Mutations in a helical minibinder against a TPM domain-containing protein

The surface this binder covered was a mostly helical, largely hydrophobic stretch near the N-terminus of the target sequence, a TPM domain-containing protein from Pseudomonadota (possibly one domain of it). The binder, a 91-residue minibinder, lay against it with its second and third helices. All structures and changes in binding described here were computed, and none was measured.

Target sequence: MQNSPRPHITKPSLKRWWRQILFIPCIHNRWLNQQAQTKLSHAVSQAEQGHRGEVVLVIENTLPLHLARTHNSRDRATQVFAKYGVWDTADNTGVLVYLNVCEHRLEIIADRGINQYILPDMWQSLCDKALAQIKDNKPIVGLTELLNDIGQLLRQYHEHNYPQNQQIDIAGNELSDAVVYLR

Starting binder: SKFERLKRKVEELKREVEGEEGDEALMVKDMVDALDELMDEIEESDDSEEERRKKYKEILENYAKMESFVKSPKLKEIFERLMEILRELSQ

Predicted starting complex, target first:
């Protein structure tokens, strides 16, 4: 049974548009320095171990202005999923973690090979936990714990569906390993 | 000081826009409130004067994108005074 997600369409808003302009990255997200980027790259690498899933983390400061009146963060995450080739895995095992910093929104989009086993409510629960930490001025802790939780969830899926599979190439990466940072 | 003088000007703009209504007025109010908060954060930081000027210049360039959306003569005056404060801060 496919659980219906929460309505993903929100009304366009002129106020959302100018919020993107008022967001100044060098002031509003100074936490995303080089040390933070190194920690996040490590957390993504750890999250990809022990299963067939590929994890991509994208952090975008603001919605692109031409989209900000008509698109919510879920719409944007869907575009990012397509643009960065998260769909391009042999078993449809890509997972996108998308953070829009200005909007304070986390979205997890998983491909078909993962979605059949992991309920939308579970993704939402993980996002809510991480957002609470981000809003409490602990964004690296929140994102690192989120990535660890996703990794554990994907390992449980793997063990259940591929017991004793010893031929998984955990060093191979079908997707770019990058944490992607967008302006 | 220069900072204190300009901060008082921003507080004056906050009061002037508070009585205005509509989407345009809300936008200008959000701009004024945002600059007021950013001024405190920038001046309380360990930034050098050059780093502070760069930050104010970035704010100025972003806020300039809103110019064509401010139509009311009263809100245009407030917007122009806000932009002048930003120009002085970026010097």

Each variant was made from the baseline, meaning the best design up to that point, and compared with it.

The first variant had glutamate in place of Asp30, a residue on binder helix 2 that hydrogen-bonded to target Trp18 and rested against it. Predicted affinity fell sharply, and the binder could no longer be placed reliably on the target. Glutamate keeps the charge but is one methylene longer, which suggests that the exact reach of the carboxylate mattered.

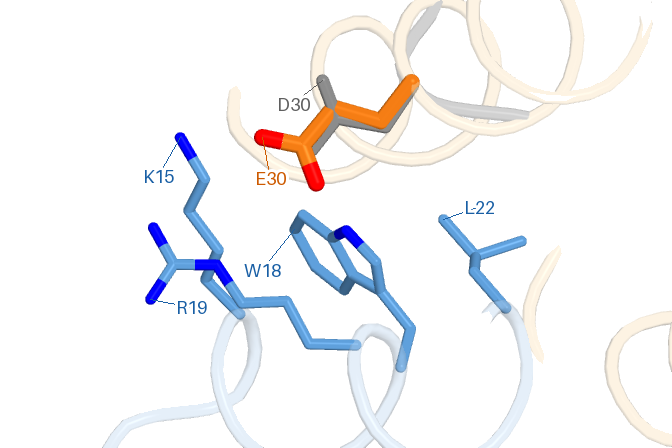
Glutamate in place of Asp30, overlaid on the baseline pose, with the old side chain gray, the new one orange, and target Lys15, Trp18, Arg19 and Leu22 blue. Dashes in these pictures mark polar contacts in a single prediction; the description keeps to bonds found in a majority of the models.

Further along helix 2, a variant put tyrosine in place of Leu38, which touched target Ile27 and His28. Computed binding went up. The tyrosine kept those contacts, reached target Ile24 and hydrogen-bonded to the backbone of target Leu22, while binder Met66 shifted from target Trp18 and Leu22 toward Trp17. The longer side chain probably covered this hydrophobic patch more fully. This variant became the baseline.

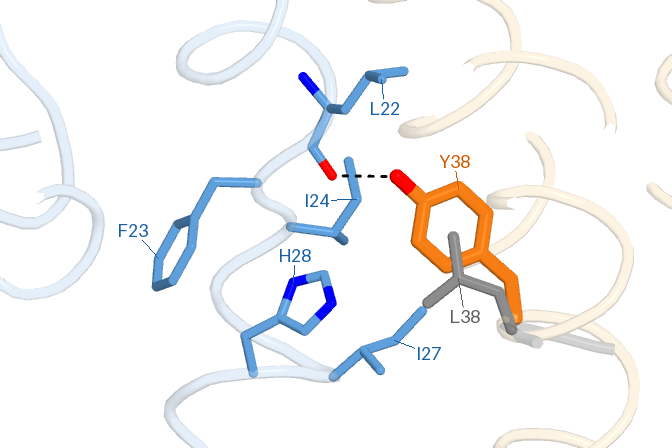
Tyrosine in place of Leu38, with target Leu22, Phe23, Ile24, Ile27 and His28.

Next came tyrosine in place of Asp30, the binder's hydrogen-bond partner for target Trp18. The modelled interaction got much weaker, with no dependable structure for the complex. A bulky, neutral ring presumably could not reproduce what the small carboxylate did beside the indole.

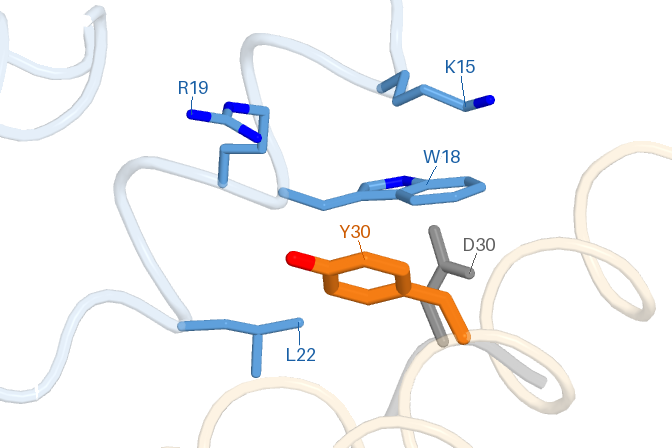
Tyrosine in place of Asp30, with target Lys15, Trp18, Arg19 and Leu22.

On binder helix 3, isoleucine in place of Lys55 was paired with leucine in place of Asn62. Lys55 touched target Cys26 and sat near the like charge of target Arg30, while Asn62 hydrogen-bonded to the backbone of target Ile21 and lay against Ile24. Predicted affinity was far lower, and no trustworthy binding arrangement emerged. Leucine's side chain cannot make that hydrogen bond, which is a plausible cause, but the two mutations were not tested apart.

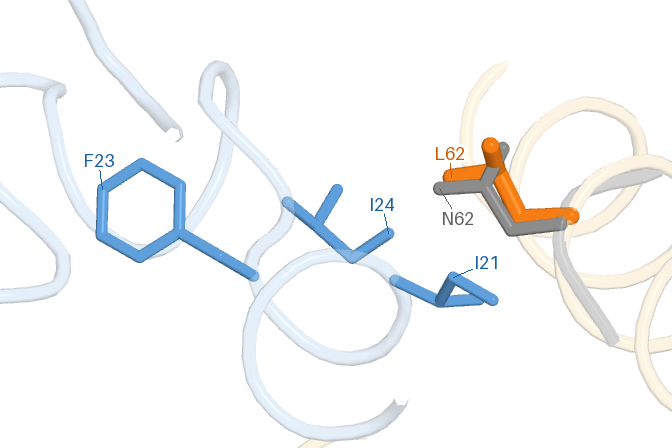
Leucine in place of Asn62, overlaid on the baseline pose, with target Ile21, Phe23 and Ile24.

Another helix 3 variant combined tyrosine in place of Ile59, which touched target Ile24, with valine in place of Met66, which touched target Trp17 and Ile21. Computed binding dropped steeply, leaving the binder's position uncertain. Tyrosine may have crowded its site, or valine, which is short and less suited to helices, may have failed to reach as methionine did.

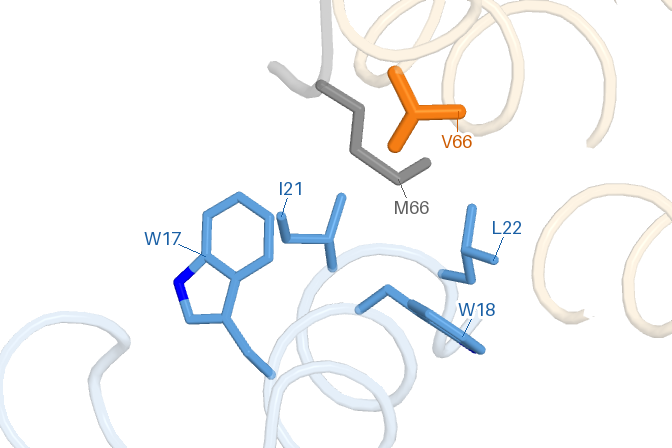
Valine in place of Met66, with target Trp17, Trp18, Ile21 and Leu22.

Tryptophan in place of Leu26 changed a helix 2 residue that leaned on target Trp18. Predicted affinity fell. The new ring touched target Lys15 as well as Trp18, and binder Asp23, Met31 and Glu58 picked up target Leu14, Trp18 and Cys26, respectively. However, binder Tyr38 lost its backbone hydrogen bond, and binder Glu41 and Ile42 came away from target Ile27. The large ring may have tilted the helix, gaining contact at one end at the expense of the other.

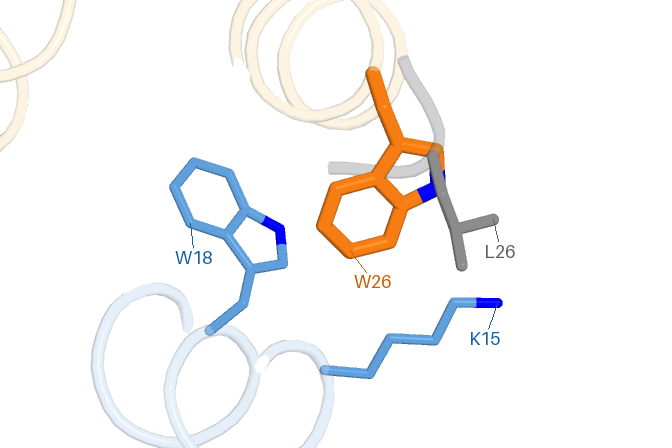
Tryptophan in place of Leu26, with target Lys15 and Trp18.

The next variant had isoleucine in place of Tyr38, the binder residue that spanned target Ile24, Ile27 and His28 and bonded to the Leu22 backbone. The modelled interaction was much weaker. Isoleucine held on to Ile27 alone, and binder Met66 moved back from target Trp17 to Trp18 and Leu22. A short, beta-branched side chain apparently could not stretch across the patch.

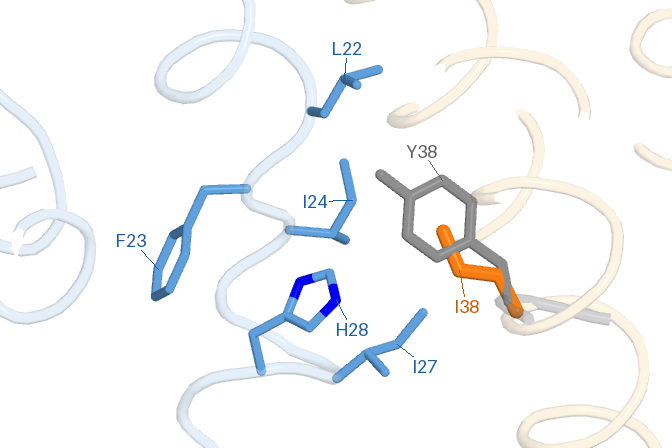
Isoleucine in place of Tyr38, with target Leu22, Phe23, Ile24, Ile27 and His28.

Arginine in place of Asp30 returned to the binder position that hydrogen-bonded to target Trp18. Computed binding went far down, and the complex could not be modelled with confidence. Arginine is long and donates hydrogen bonds, whereas an indole NH needs an acceptor. Its positive charge may also have been unwelcome near target Lys15.

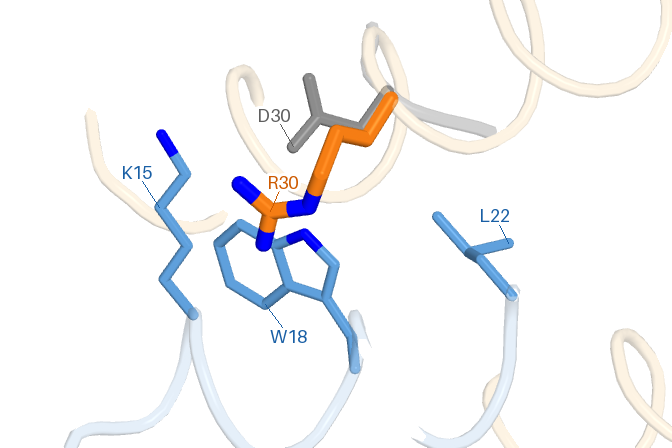
Arginine in place of Asp30, overlaid on the baseline pose, with target Lys15, Trp18 and Leu22.

On helix 3, tyrosine in place of Phe69 added a hydroxyl to a ring that sat against target Leu14 and Trp17. Predicted affinity rose. The ring kept both neighbours and gained a hydrogen bond to the target's Arg69, so the likely benefit was a polar contact added without any loss of packing. Tyr69 was carried forward alongside Tyr38.

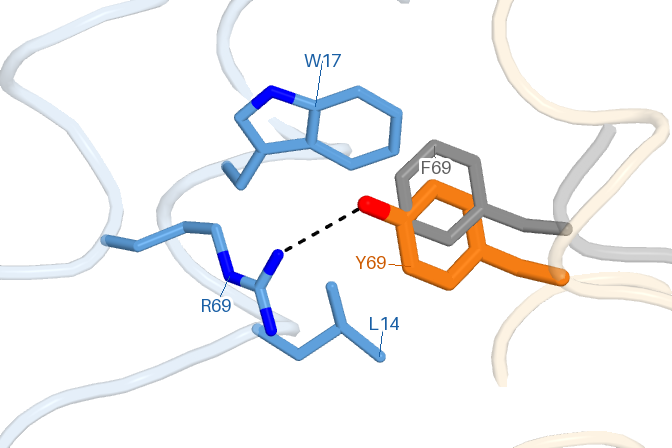
Tyrosine in place of Phe69, with target Leu14, Trp17 and Arg69.

Methionine in place of Tyr38 then replaced the binder ring that covered target Ile24, Ile27 and His28 and bonded to the Leu22 backbone. Computed binding was about the same, and the baseline kept tyrosine. Methionine touched the same side chains without the hydrogen bond. Binder Met31, Lys55 and Glu58 gained contact with target Leu22, Ile27 and Ile24, respectively, while binder Glu41 left Ile27. Spanning the patch therefore seemed more important than the hydrogen bond, although these shifts may have compensated for its loss.

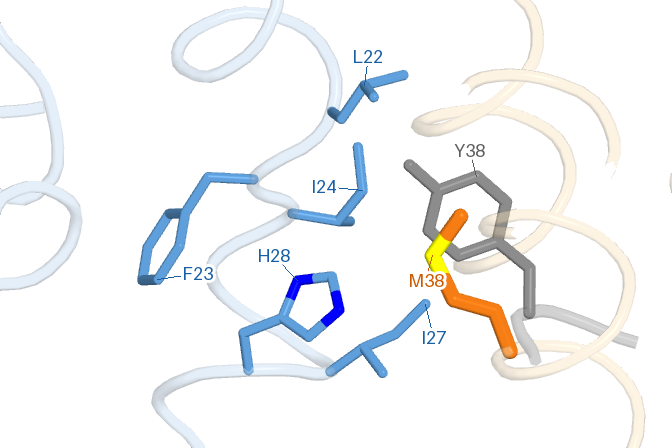
Methionine in place of Tyr38, with target Leu22, Phe23, Ile24, Ile27 and His28.

Another variant put threonine in place of Asp30, which in this baseline still hydrogen-bonded to target Trp18. Predicted affinity was much lower, with no reliable placement of the binder. Threonine is small and polar, but its neutral hydroxyl sits closer to the backbone and probably could not stand in for the carboxylate.

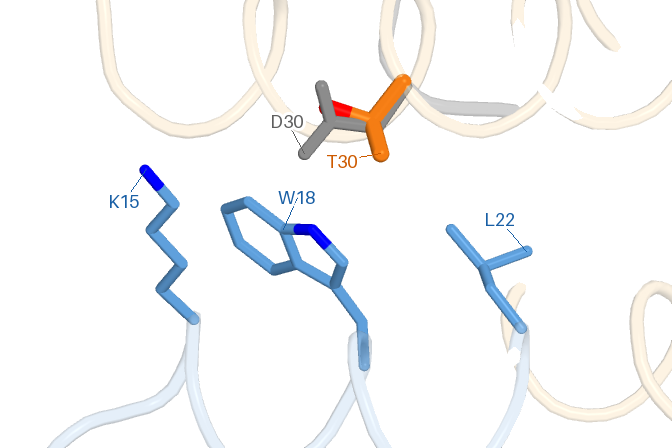
Threonine in place of Asp30, overlaid on the baseline pose, with target Lys15, Trp18 and Leu22.

Glutamine in place of Tyr69 changed the binder residue that touched target Leu14 and Trp17 and bonded to target Arg69. The modelled interaction held roughly steady, and tyrosine stayed in the baseline. Glutamine retained only Trp17, so the contacts do not explain why it did as well.

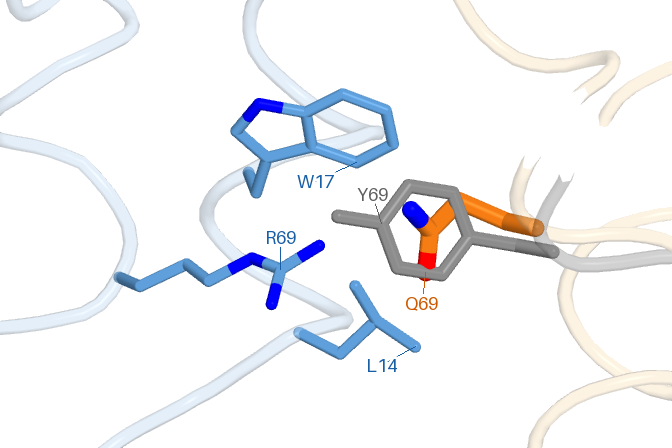
Glutamine in place of Tyr69, with target Leu14, Trp17 and Arg69.

Also on helix 3, glutamine in place of Tyr63 came together with tyrosine in place of Lys65. Tyr63 rested on target Leu22, whereas Lys65 only grazed target Trp17, Ile21 and Leu65. There was a large fall in predicted affinity, and no convincing model of the complex. Losing the aromatic cover over Leu22 could account for it, but so could the added bulk at binder position 65.

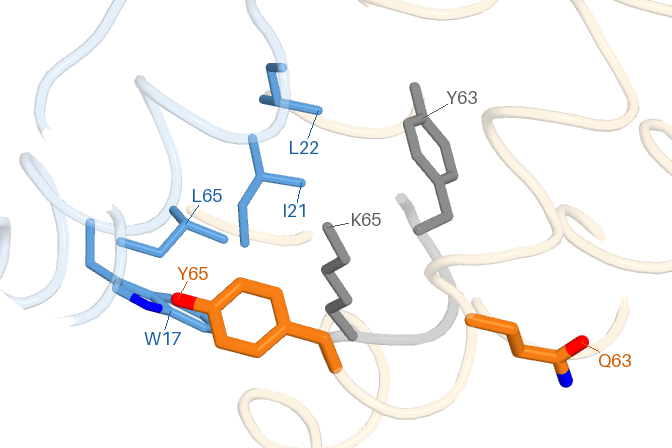
Glutamine in place of Tyr63 and tyrosine in place of Lys65, overlaid on the baseline pose, with target Trp17, Ile21, Leu22 and Leu65.

Phenylalanine in place of Glu41 on helix 2 was combined with methionine in place of Lys55 on helix 3. Glu41 touched target Ile27 and formed a salt bridge with target Arg30, and Lys55 touched target Cys26. The modelled interaction got stronger. Phe41 lay against both Ile27 and Arg30, Met55 kept the Cys26 contact, and Asp47 in the binder's loop regained the salt bridge to Arg30 that it had in the starting design. The pair probably added hydrophobic packing while leaving the arginine an acidic partner, though neither mutation can be credited alone. Both entered the baseline.

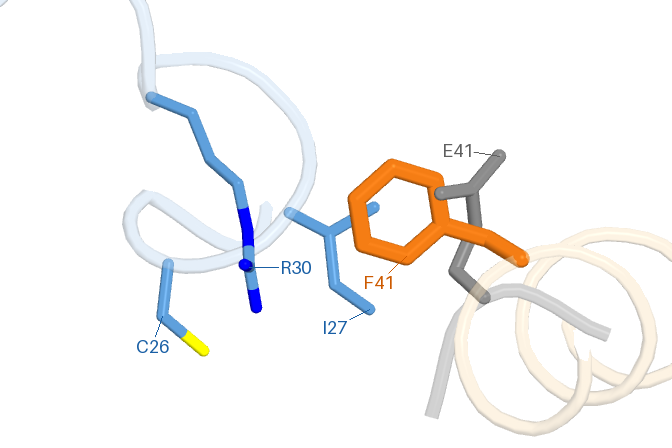
Phenylalanine in place of Glu41, with target Cys26, Ile27 and Arg30.

A further variant had proline in place of Asp23 on helix 2 and phenylalanine in place of Glu58 on helix 3. Asp23 only brushed target Trp18, and Glu58 made glancing contact with target Ile24, Pro25 and Cys26. Computed binding went down a long way, and the binding mode was unresolved. Such light contacts do not explain the drop. Proline may have disturbed its helix, or the phenylalanine may not have fitted.

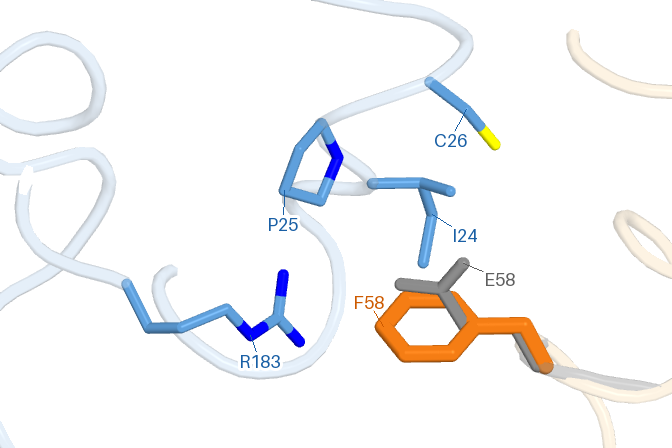
Phenylalanine in place of Glu58, overlaid on the baseline pose, with target Ile24, Pro25, Cys26 and Arg183.

The best design overall carried tyrosine in place of Leu38, phenylalanine in place of Glu41, methionine in place of Lys55 and tyrosine in place of Phe69. Its predicted affinity was far higher than that of the start, and its interface was modelled with confidence.

Final binder: SKFERLKRKVEELKREVEGEEGDEALMVKDMVDALDEYMDFIEESDDSEEERRKMYKEILENYAKMESYVKSPKLKEIFERLMEILRELSQ

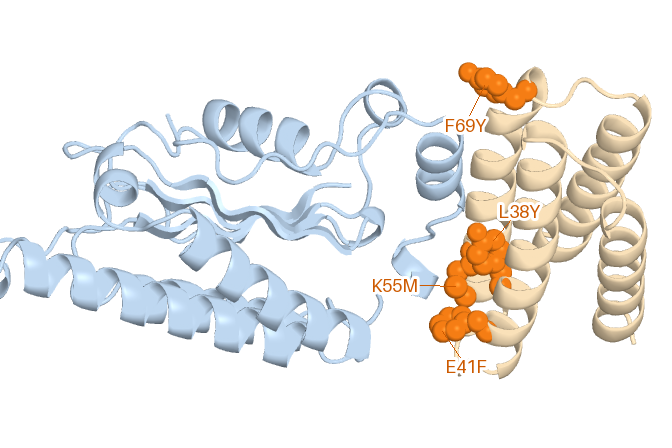
The whole final complex, with the target pale blue, the binder pale orange and the side chains that differ from the start as orange spheres.

Against this target, the predictions favored a hydrophobic binder face with a few precisely placed polar groups. Binder position 30 needed aspartate, opposite target Trp18, over every alternative tried. Position 38 called for a side chain long enough to span target Ile24, Ile27 and His28, either tyrosine or methionine. Binder Phe41 and Met55 were favored as a pair, with Asp47 answering the charge of target Arg30. At binder position 69, tyrosine was preferred to phenylalanine, but glutamine did about as well and the bond to target Arg69 was absent from the final model, so that bond looked dispensable.

The rest of the interface came from binder Leu26, Met27, Ala34, Ile42, Ile59, Tyr63 and Met66, plus the hydrogen bond from binder Asn62 to the target backbone. The predictions argued against tryptophan at binder position 26 and isoleucine at 38. They also suggested leaving binder Asp23, Glu58, Ile59, Asn62, Tyr63, Lys65 and Met66 alone, though less firmly, because each of those was only ever changed as half of a pair.